User: How does a small protein hold on to a site where hydrophobic side chains lie among lysines and arginines, so that both greasy surface and positive charge need partners? The target is an ASCH domain-containing protein from Bacillaceae, and the binder is a 93-residue minibinder.

Target sequence: MINRYERIEKMGKDGTENKPIKLKEIKQLVTRQDDVAKVIKGEKTAVRRSNQFANVGDTFELQGVTLEVTHVYRQSLKEVTDADAIKEGYKDLAAYKRAISAIHGGMDWNPKLKVWVHEFKLI

Starting binder: GEYTYILEFDNGKVVEVSESVFNSKGAPILGIIINIILDFIDDDEDVTVSVTIIDEDGNEVELEISISDKGIKIKAFKSPEELEELLKNWDWQ

Predicted starting complex, target first:
């Protein structure tokens, strides 16, 4: 049996420190170059992340273009539609699923997975 | 190479999986682990899982993965520093 007591103690101390840990903040909302390009062109108006990165009304910049977050909500992957995929900058849901699978090394589209949806507009 | 994954859920359940994963910087491995965790919980269940990943040479990576209504949080305890940063920075999309 692996020593879980030691792992839990280390995580508790390190997990509360903010220096080495990934930041969940709005400037990290859209980072993939392909996605940034779509947002700047107006082709992508939504992004899904496993964590919440922003609140409604927050603004962020991509290569000098300013966006405003208009909606933030949770969604199960089972609820994602073709219309949602179009907002993500894909032709349809099948294309979105293929892209996500490629990004995550063949990760299955698990209907139980819940994500945070951030919708935004150019301003 | 072939990896052994030992998942211990906070309710005491232990799951052991052996799987071949080719050359990963961590992200594909995490997607697989997260899907396994989701298969063992109810849709709205919050869970914390202690994960040990063991390669053929016996090298270990130790993680904690928490899934809750706020999102997915990953912490690494025993891994090479560069791999630890990759695993900690993982997020869906």
């Amino acid at each position: 049996m692996i020593n879980r007591y030691e792992r839990i103690e280390k995580m508790g101390k390190d997990g509360t420190e903010n220096k080495p840990i990934k930041l969940k903040e709005i400037k990290q909302l859209v980072t993939r170059q392909d996605d940034v390009a779509k947002v700047i062109k107006g082709e992508k108006t939504a992004v899904r992340r496993s964590n919440q990165f922003a609140n409604v009304g927050d603004t962020f910049e991509l290569q000098g273009v300013t966006l405003e977050v208009t909606h933030v909500y949770r969604q199960s992957l089972k609820e994602v539609t073709d219309a949602d995929a179009i907002k993500e900058g894909y032709k349809d849901l099948a294309a979105y699923k293929r892209a996500i699978s490629a990004i995550h090394g063949g990760m299955d589209w698990n209907p139980k997975l819940k994500v945070w949806v951030h919708e935004f507009k150019l301003i | 190479g072939e990896y052994t994954y030992i998942l211990e859920f906070d309710n005491g359940k232990v799951v052991e999986v052996s799987e071949s994963v080719f050359n990963s910087k961590g992200a594909p491995i995490l997607g697989i682990i997260i899907n396994i965790i989701l298969d063992f919980i109810d849709d709205d269940e919050d869970v914390t899982v202690s994960v040990t990943i063991i390669d053929e040479d016996g090298n270990e990576v130790e993680l904690e993965i928490s899934i809750s209504d706020k999102g997915i949080k990953i912490k690494a305890f025993k891994s090479p520093e560069e791999l630890e940063e990759l695993l900690k920075n993982w997020d869906w999309q």

Expert: The starting design offers both kinds of chemistry. Its Trp92 sits among target Leu77, Tyr96, Ile100, Met107, Trp109, Leu113 and Val115. Next door, binder Asp91 forms salt bridges with target Lys24 and Arg49, while the binder's first helix lies against the target loop around Asn110. All structures and effects of edits here are computed predictions, not measurements.

User: Take the starting design as the parent sequence, meaning the best so far. What does K75G do in the binder's fifth strand?

Expert: Computed binding goes down. Lys75 has no steady target contact, and glycine only grazes target Met11. The pose shifts, with binder Trp92 trading its packing on target Tyr96 for a hydrogen bond. Glycine favors strands poorly, so the cost may lie in a looser backbone.

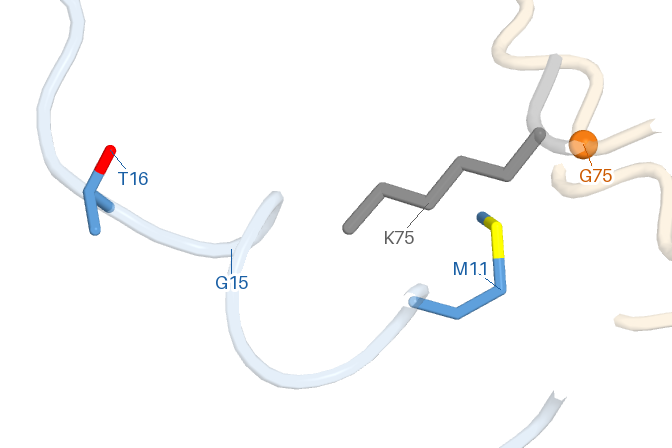
K75G is shown near target Met11, Gly15 and Thr16, with the old side chain gray, the new one orange and target residues blue. In every panel, a dashed line is a polar contact in that particular model; the description keeps to bonds found in a majority of the models.

User: And I34V, in the first helix?

Expert: It underperforms in silico. Ile34 lightly touches target Met107 and Leu113, whereas the shorter valine reaches only Leu113. In the shifted pose, binder Trp92 loses its packing on target Tyr96 and its backbone hydrogen bond to Ser50. The extra carbon may help seat the helix against this hydrophobic patch.

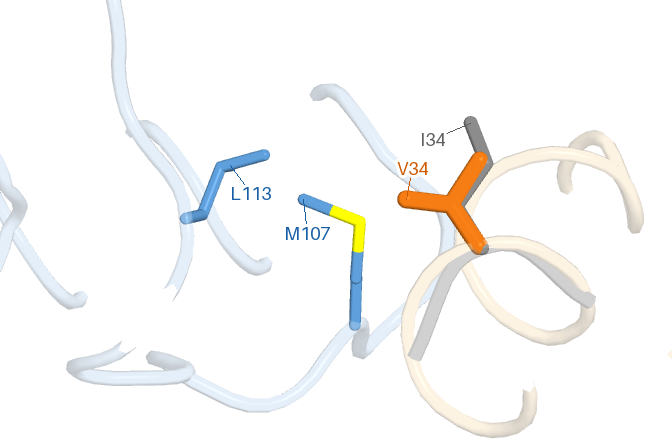
I34V is shown beside target Met107 and Leu113.

User: What about G31A, K88P and Q93I together?

Expert: The predicted loss is large, and no reliable pose emerges. In the parent, binder Gly31 brushes target Met107, Lys88 has no steady partner, and Gln93 hydrogen-bonds to target Asp35 and packs on Arg49. Alanine could crowd the helix contact, proline could disrupt the second helix, and isoleucine lacks glutamine's polar amide. Their shares of the loss cannot be separated.

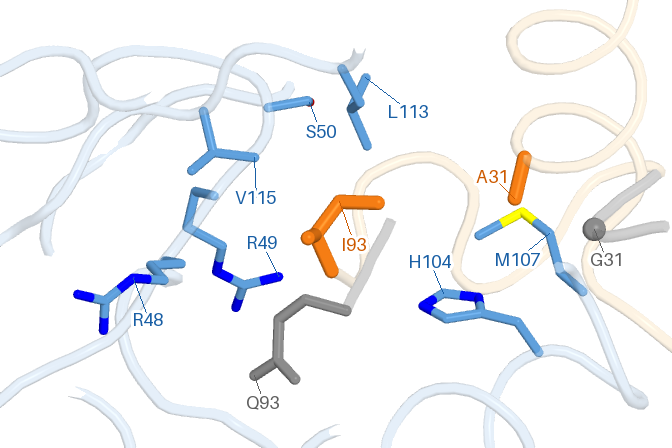
Q93I and G31A are shown with target Arg49, His104 and Met107 among the nearby residues.

User: How does the combination of I6Y, K88L and W92D fare?

Expert: Computed binding drops sharply, leaving no dependable complex. Binder Ile6 normally rests on target Ile2, and Lys88 holds nothing steadily. Replacing Trp92 with aspartate puts a small charged group where a large ring fills a hydrophobic pocket. That is the likeliest cause, though this candidate does not isolate it.

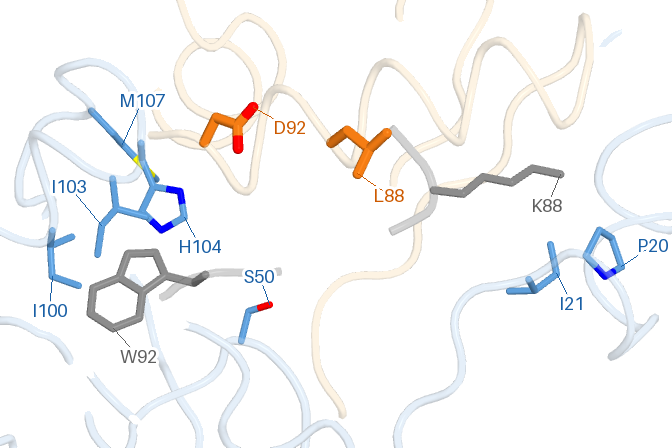
W92D and K88L are laid onto the parent's pose near target Ile21, Ser50, Ile100 and Met107.

User: What comes of K75Y, F77P and W90L?

Expert: This candidate underperforms badly in silico, and its placement is uncertain. Binder Lys75 and Phe77 have no lasting target contacts in the parent, while Trp90 lies against target His104. Leucine gives up that aromatic surface and proline restricts the loop backbone, but any of the edits could be responsible.

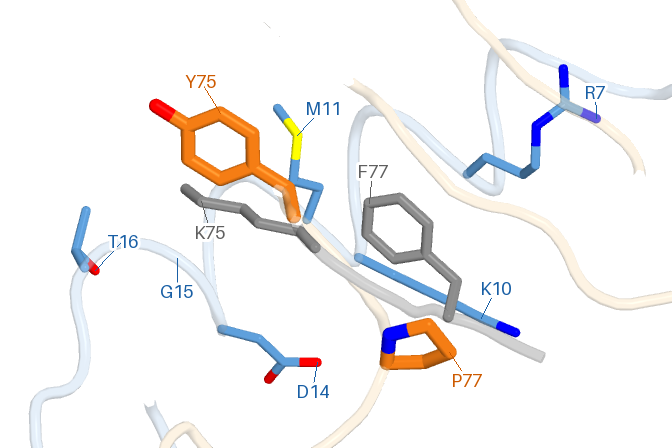
K75Y and F77P are laid onto the parent's pose near target Arg7, Lys10 and Met11.

User: What happens with W92Y alone?

Expert: It brings a large predicted loss, with no trustworthy pose. Tryptophan's fused rings span the target pocket, touching Leu77, Ile100, Trp109 and Val115, while its backbone hydrogen-bonds to target Arg49 and Ser50. Tyrosine is smaller and carries a hydroxyl that needs a partner. This single edit suggests that the pocket needs tryptophan's size and shape as well as an aromatic ring.

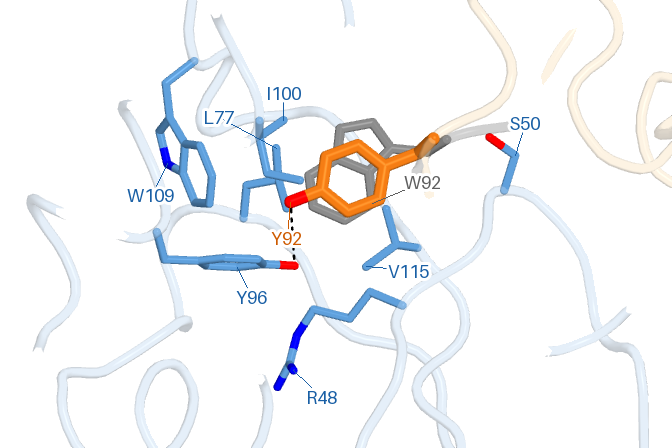
W92Y is shown among target Leu77, Tyr96, Ile100, Trp109 and Val115.

User: And N35R, I41Y and D43E, along the first helix and the loop after it?

Expert: Computed binding goes down. Binder Asn35 hydrogen-bonds to target Asn110, which arginine merely skims. The backbone bond from binder Ile41 to target Lys112 disappears with tyrosine. Binder Asp43 has a salt bridge to target Lys78, but the longer glutamate only brushes the nearby lysines. These polar contacts probably depend on reach and geometry, though no one edit can be blamed.

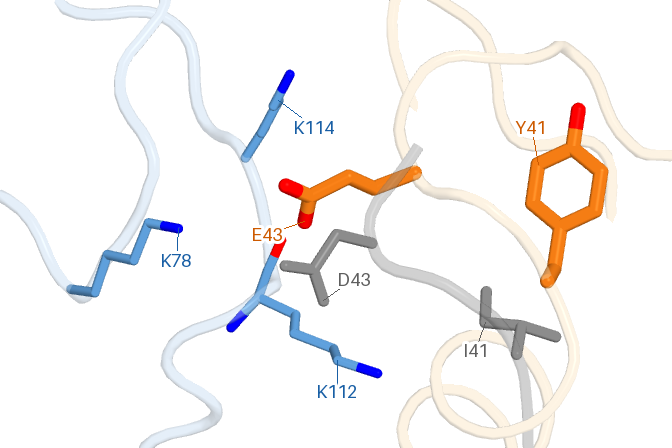
D43E and I41Y are shown near target Lys78, Lys112 and Lys114.

User: What does S68T do in the fourth strand?

Expert: Computed binding is essentially unchanged, so the parent sequence stays. Serine and threonine both make only glancing contact with target Arg74, and the added methyl seems to be tolerated. The pose shifts, adding hydrogen bonds from the binder's helix to target Asp108 and Asn110 without a net predicted gain.

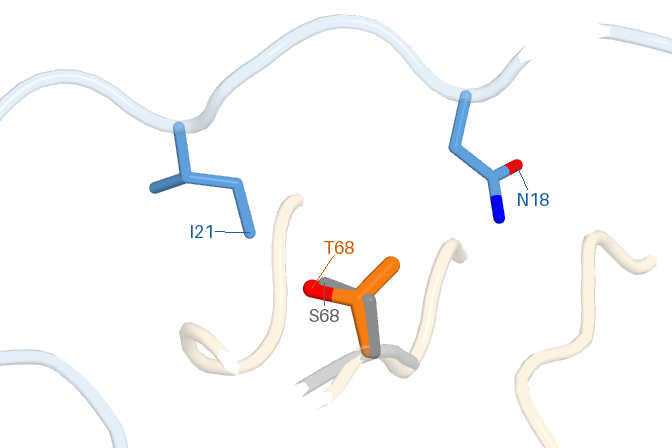
S68T is shown near target Asn18 and Ile21, with the old binder laid onto the new pose.

User: How about E8K, D43G and E64L?

Expert: They come out about level in silico and are not kept. Binder position 8 has no steady contact with either charge. Gly43 gives up the salt bridge to target Lys78, while Leu64 gains packing on target Met11 that glutamate lacks. The effects may cancel, or each may be small.

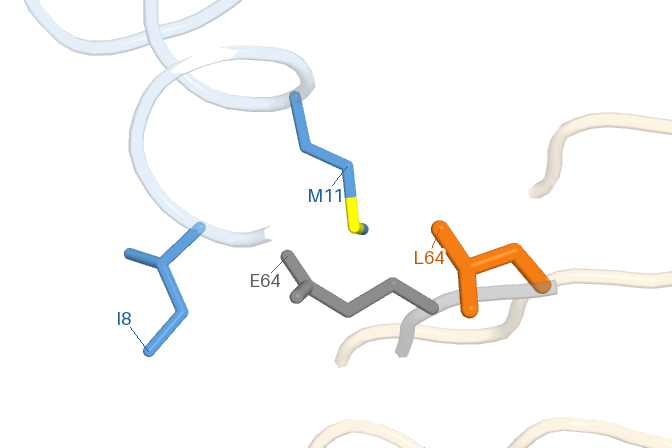
E64L is shown beside target Ile8 and Met11.

User: What is the result of N23D, A27E and K75L?

Expert: They give a predicted gain, and this candidate becomes the parent sequence. None of these positions contacts the target steadily, before or after. As the pose shifts, binder Ile29 replaces Pro28 against target Gly105, Asn35 bonds to the backbone of target Asp108, and Asp39 bonds to target Asn110. Those hydrogen bonds also appear in candidates that do not improve, so they are an incomplete explanation. All three edits make the binder more negative, which may suit the basic site.

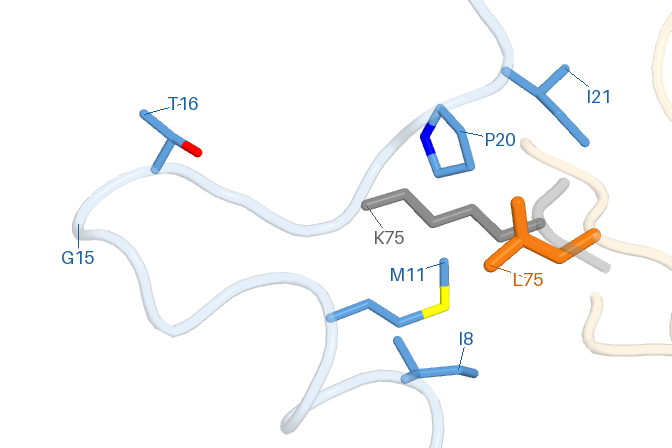
K75L is shown near target Ile8, Met11, Pro20 and Ile21.

User: On that parent, what does E8D do in the first strand?

Expert: Computed binding falls steeply. Binder Glu8 just reaches target Tyr5, while aspartate grazes target Ile2. The pose moves, and binder Ile29 and Asn35 lose their packing on target Gly105 and Asn110. Charge is conserved, so aspartate's shorter reach or poorer fit to a strand may matter, though such faint local contacts hardly explain the size of the loss.

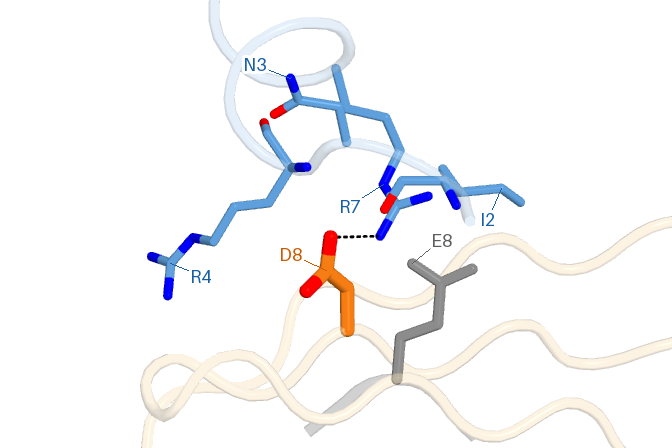
E8D is shown near target Ile2, Asn3, Arg4 and Arg7.

User: And A76K, in the loop after the fifth strand?

Expert: The predicted loss is large. Neither alanine nor lysine has a steady target partner here. The pose shifts, but the contacts offer no explanation.

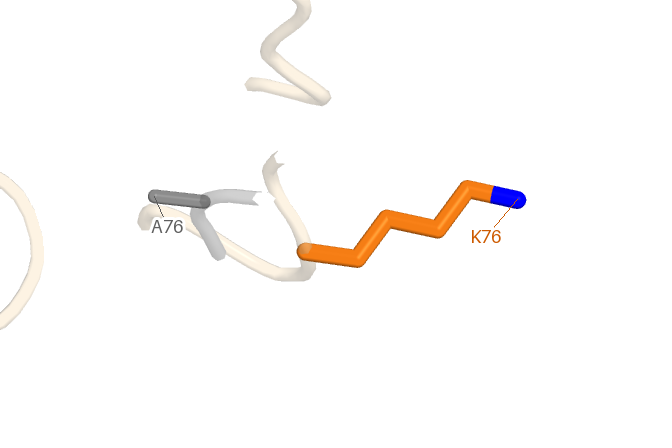
A76K is shown with no target residue close enough to draw.

User: What about its neighbor, F77V?

Expert: It underperforms heavily in silico and yields no convincing pose. In this parent, binder Phe77 leans on target Ile8, a contact absent from the starting design. The smaller valine may fail to supply packing that this particular pose relies on.

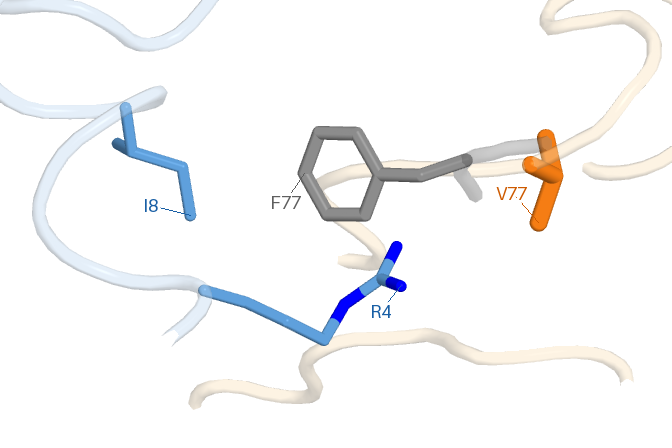
F77V is laid onto the parent's pose near target Arg4 and Ile8.

User: How does L75Y fare?

Expert: Computed binding goes down a long way. Binder Leu75 has no steady contact, whereas tyrosine settles against target Pro20 in a shifted pose. The bulkier ring may draw the binder into a less favorable placement, so an added contact need not help.

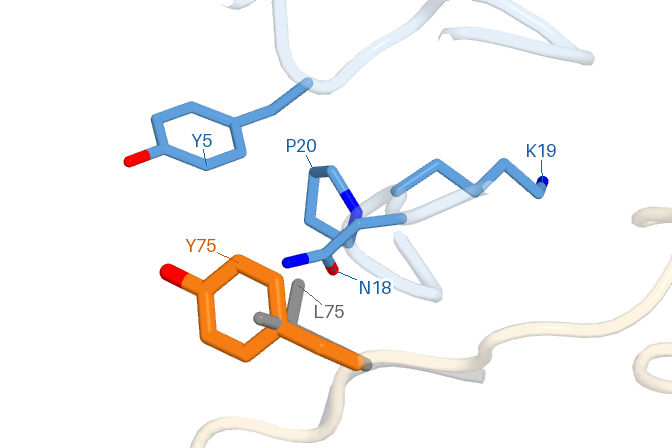
L75Y is shown near target Tyr5, Lys19 and Pro20, with the old binder laid onto the new pose.

User: What do D39Y, E64K and K78A do together?

Expert: The result is a large predicted loss, with no reliable docking arrangement. In the parent, binder Asp39 hydrogen-bonds to target Asn110, Glu64 lies against target Ile8, and Lys78 sits near the like charge of target Arg7. Alanine should ease that repulsion, but the other edits remove acids facing a basic partner and may cost the Asn110 bond. Which matters most is unresolved.

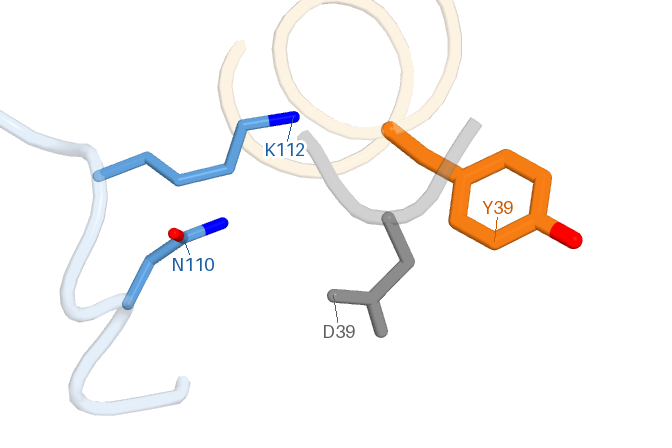
D39Y is shown beside target Asn110 and Lys112.

User: And I36A, in the first helix?

Expert: It outperforms the parent in silico and is carried forward. Neither side chain at position 36 contacts the target steadily. The pose adjusts, however, so that binder Leu38 packs on target Lys112 and binder Asp43 forms a salt bridge with target Lys78. The benefit is probably indirect: alanine favors helices, and its smaller size may let this one settle differently.

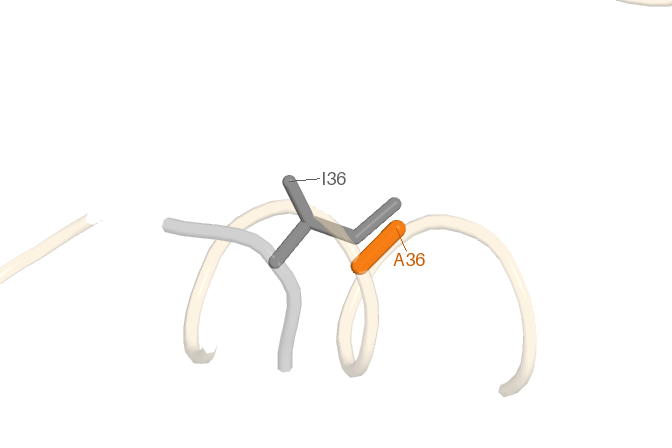
I36A is shown with no target residue within drawing range.

User: With Ala36 in place, what comes of D46E, A76K and F77V?

Expert: Computed binding goes up, and all three edits enter the parent sequence. None of the positions has a steady target contact before or after. Binder Ile72 gains a backbone-to-backbone hydrogen bond with target Ser50, while Leu38 loses its packing on target Lys112.

A76K and F77V each bring a large predicted loss alone on the previous parent. Here Phe77 has already left target Ile8, which may make it dispensable. The edits might also compensate for one another, so none earns individual credit.

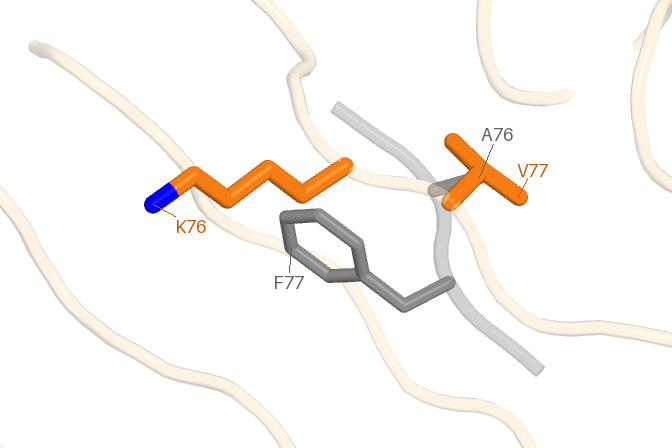
A76K and F77V are shown with no target residue near enough to include.

User: What about T4V, K70E and Q93D?

Expert: There is no clear predicted change, and the parent stands. Binder position 4 has no steady contact either way. Glu70 keeps the backbone bond to target Trp116 but loses lysine's packing on target Ile21. Asp93 gives up glutamine's contacts with target Arg49 and His104 for a salt bridge with Arg32, at the price of sitting near the target's acidic Asp35 and Glu88. Binder Asp91 also loses contacts with target Asn51 and Phe53. Attraction and these costs plausibly balance.

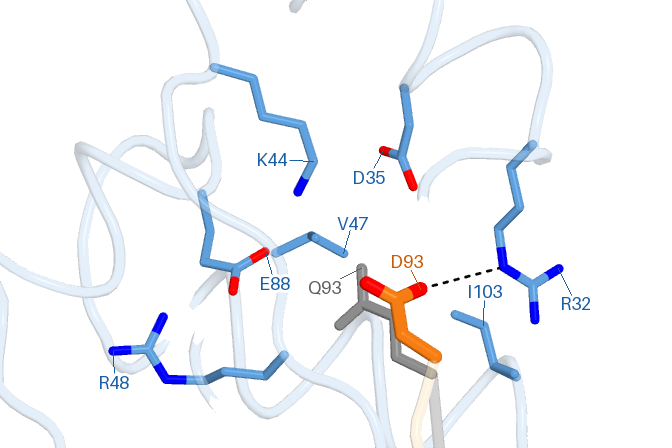
Q93D is shown near target Arg32, Asp35 and Glu88.

User: Which design is best overall, and what does this target want from a binder?

Expert: The best carries N23D, A27E, K75L, I36A, D46E, A76K and F77V. Its predicted binding is far better than the starting design's, and its modelled interface is confident.

Final binder: GEYTYILEFDNGKVVEVSESVFDSKGEPILGIIINAILDFIDDDEEVTVSVTIIDEDGNEVELEISISDKGIKILKVKSPEELEELLKNWDWQ

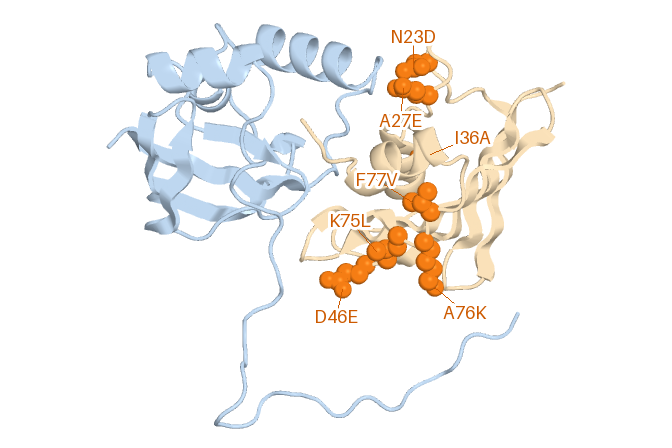
The whole final complex is shown with the target pale blue, the binder pale orange and side chains that differ from the start as orange spheres.

The predictions favor tryptophan at binder position 92, filling the pocket around target Leu77, Ile100, Trp109 and Val115. Beside it, the modelled interface uses a carboxylate at 91 for target Lys24 and Arg49, although that position is never varied. On the binder's helix, it uses compact polar side chains at 35 and 39 for target Asn110, leucine at 38 against target Leu113, and isoleucine over valine at 34. Binder Asp44 pairs with target Lys114, and the backbones of binder Ile41, Lys70 and Ile72 bond to target Lys112, Trp116, and Ser50 and Asn51, respectively.

The predictions disfavor tyrosine at binder position 92, glycine or tyrosine at 75, and aspartate at 8. They favor alanine over isoleucine at 36, and accept Lys76 and Val77 only in combination, alongside Ala36 and Glu46. None of the retained edits touches the target steadily, so the favored approach is to preserve the tryptophan and its polar surroundings while adjusting the residues that may position them.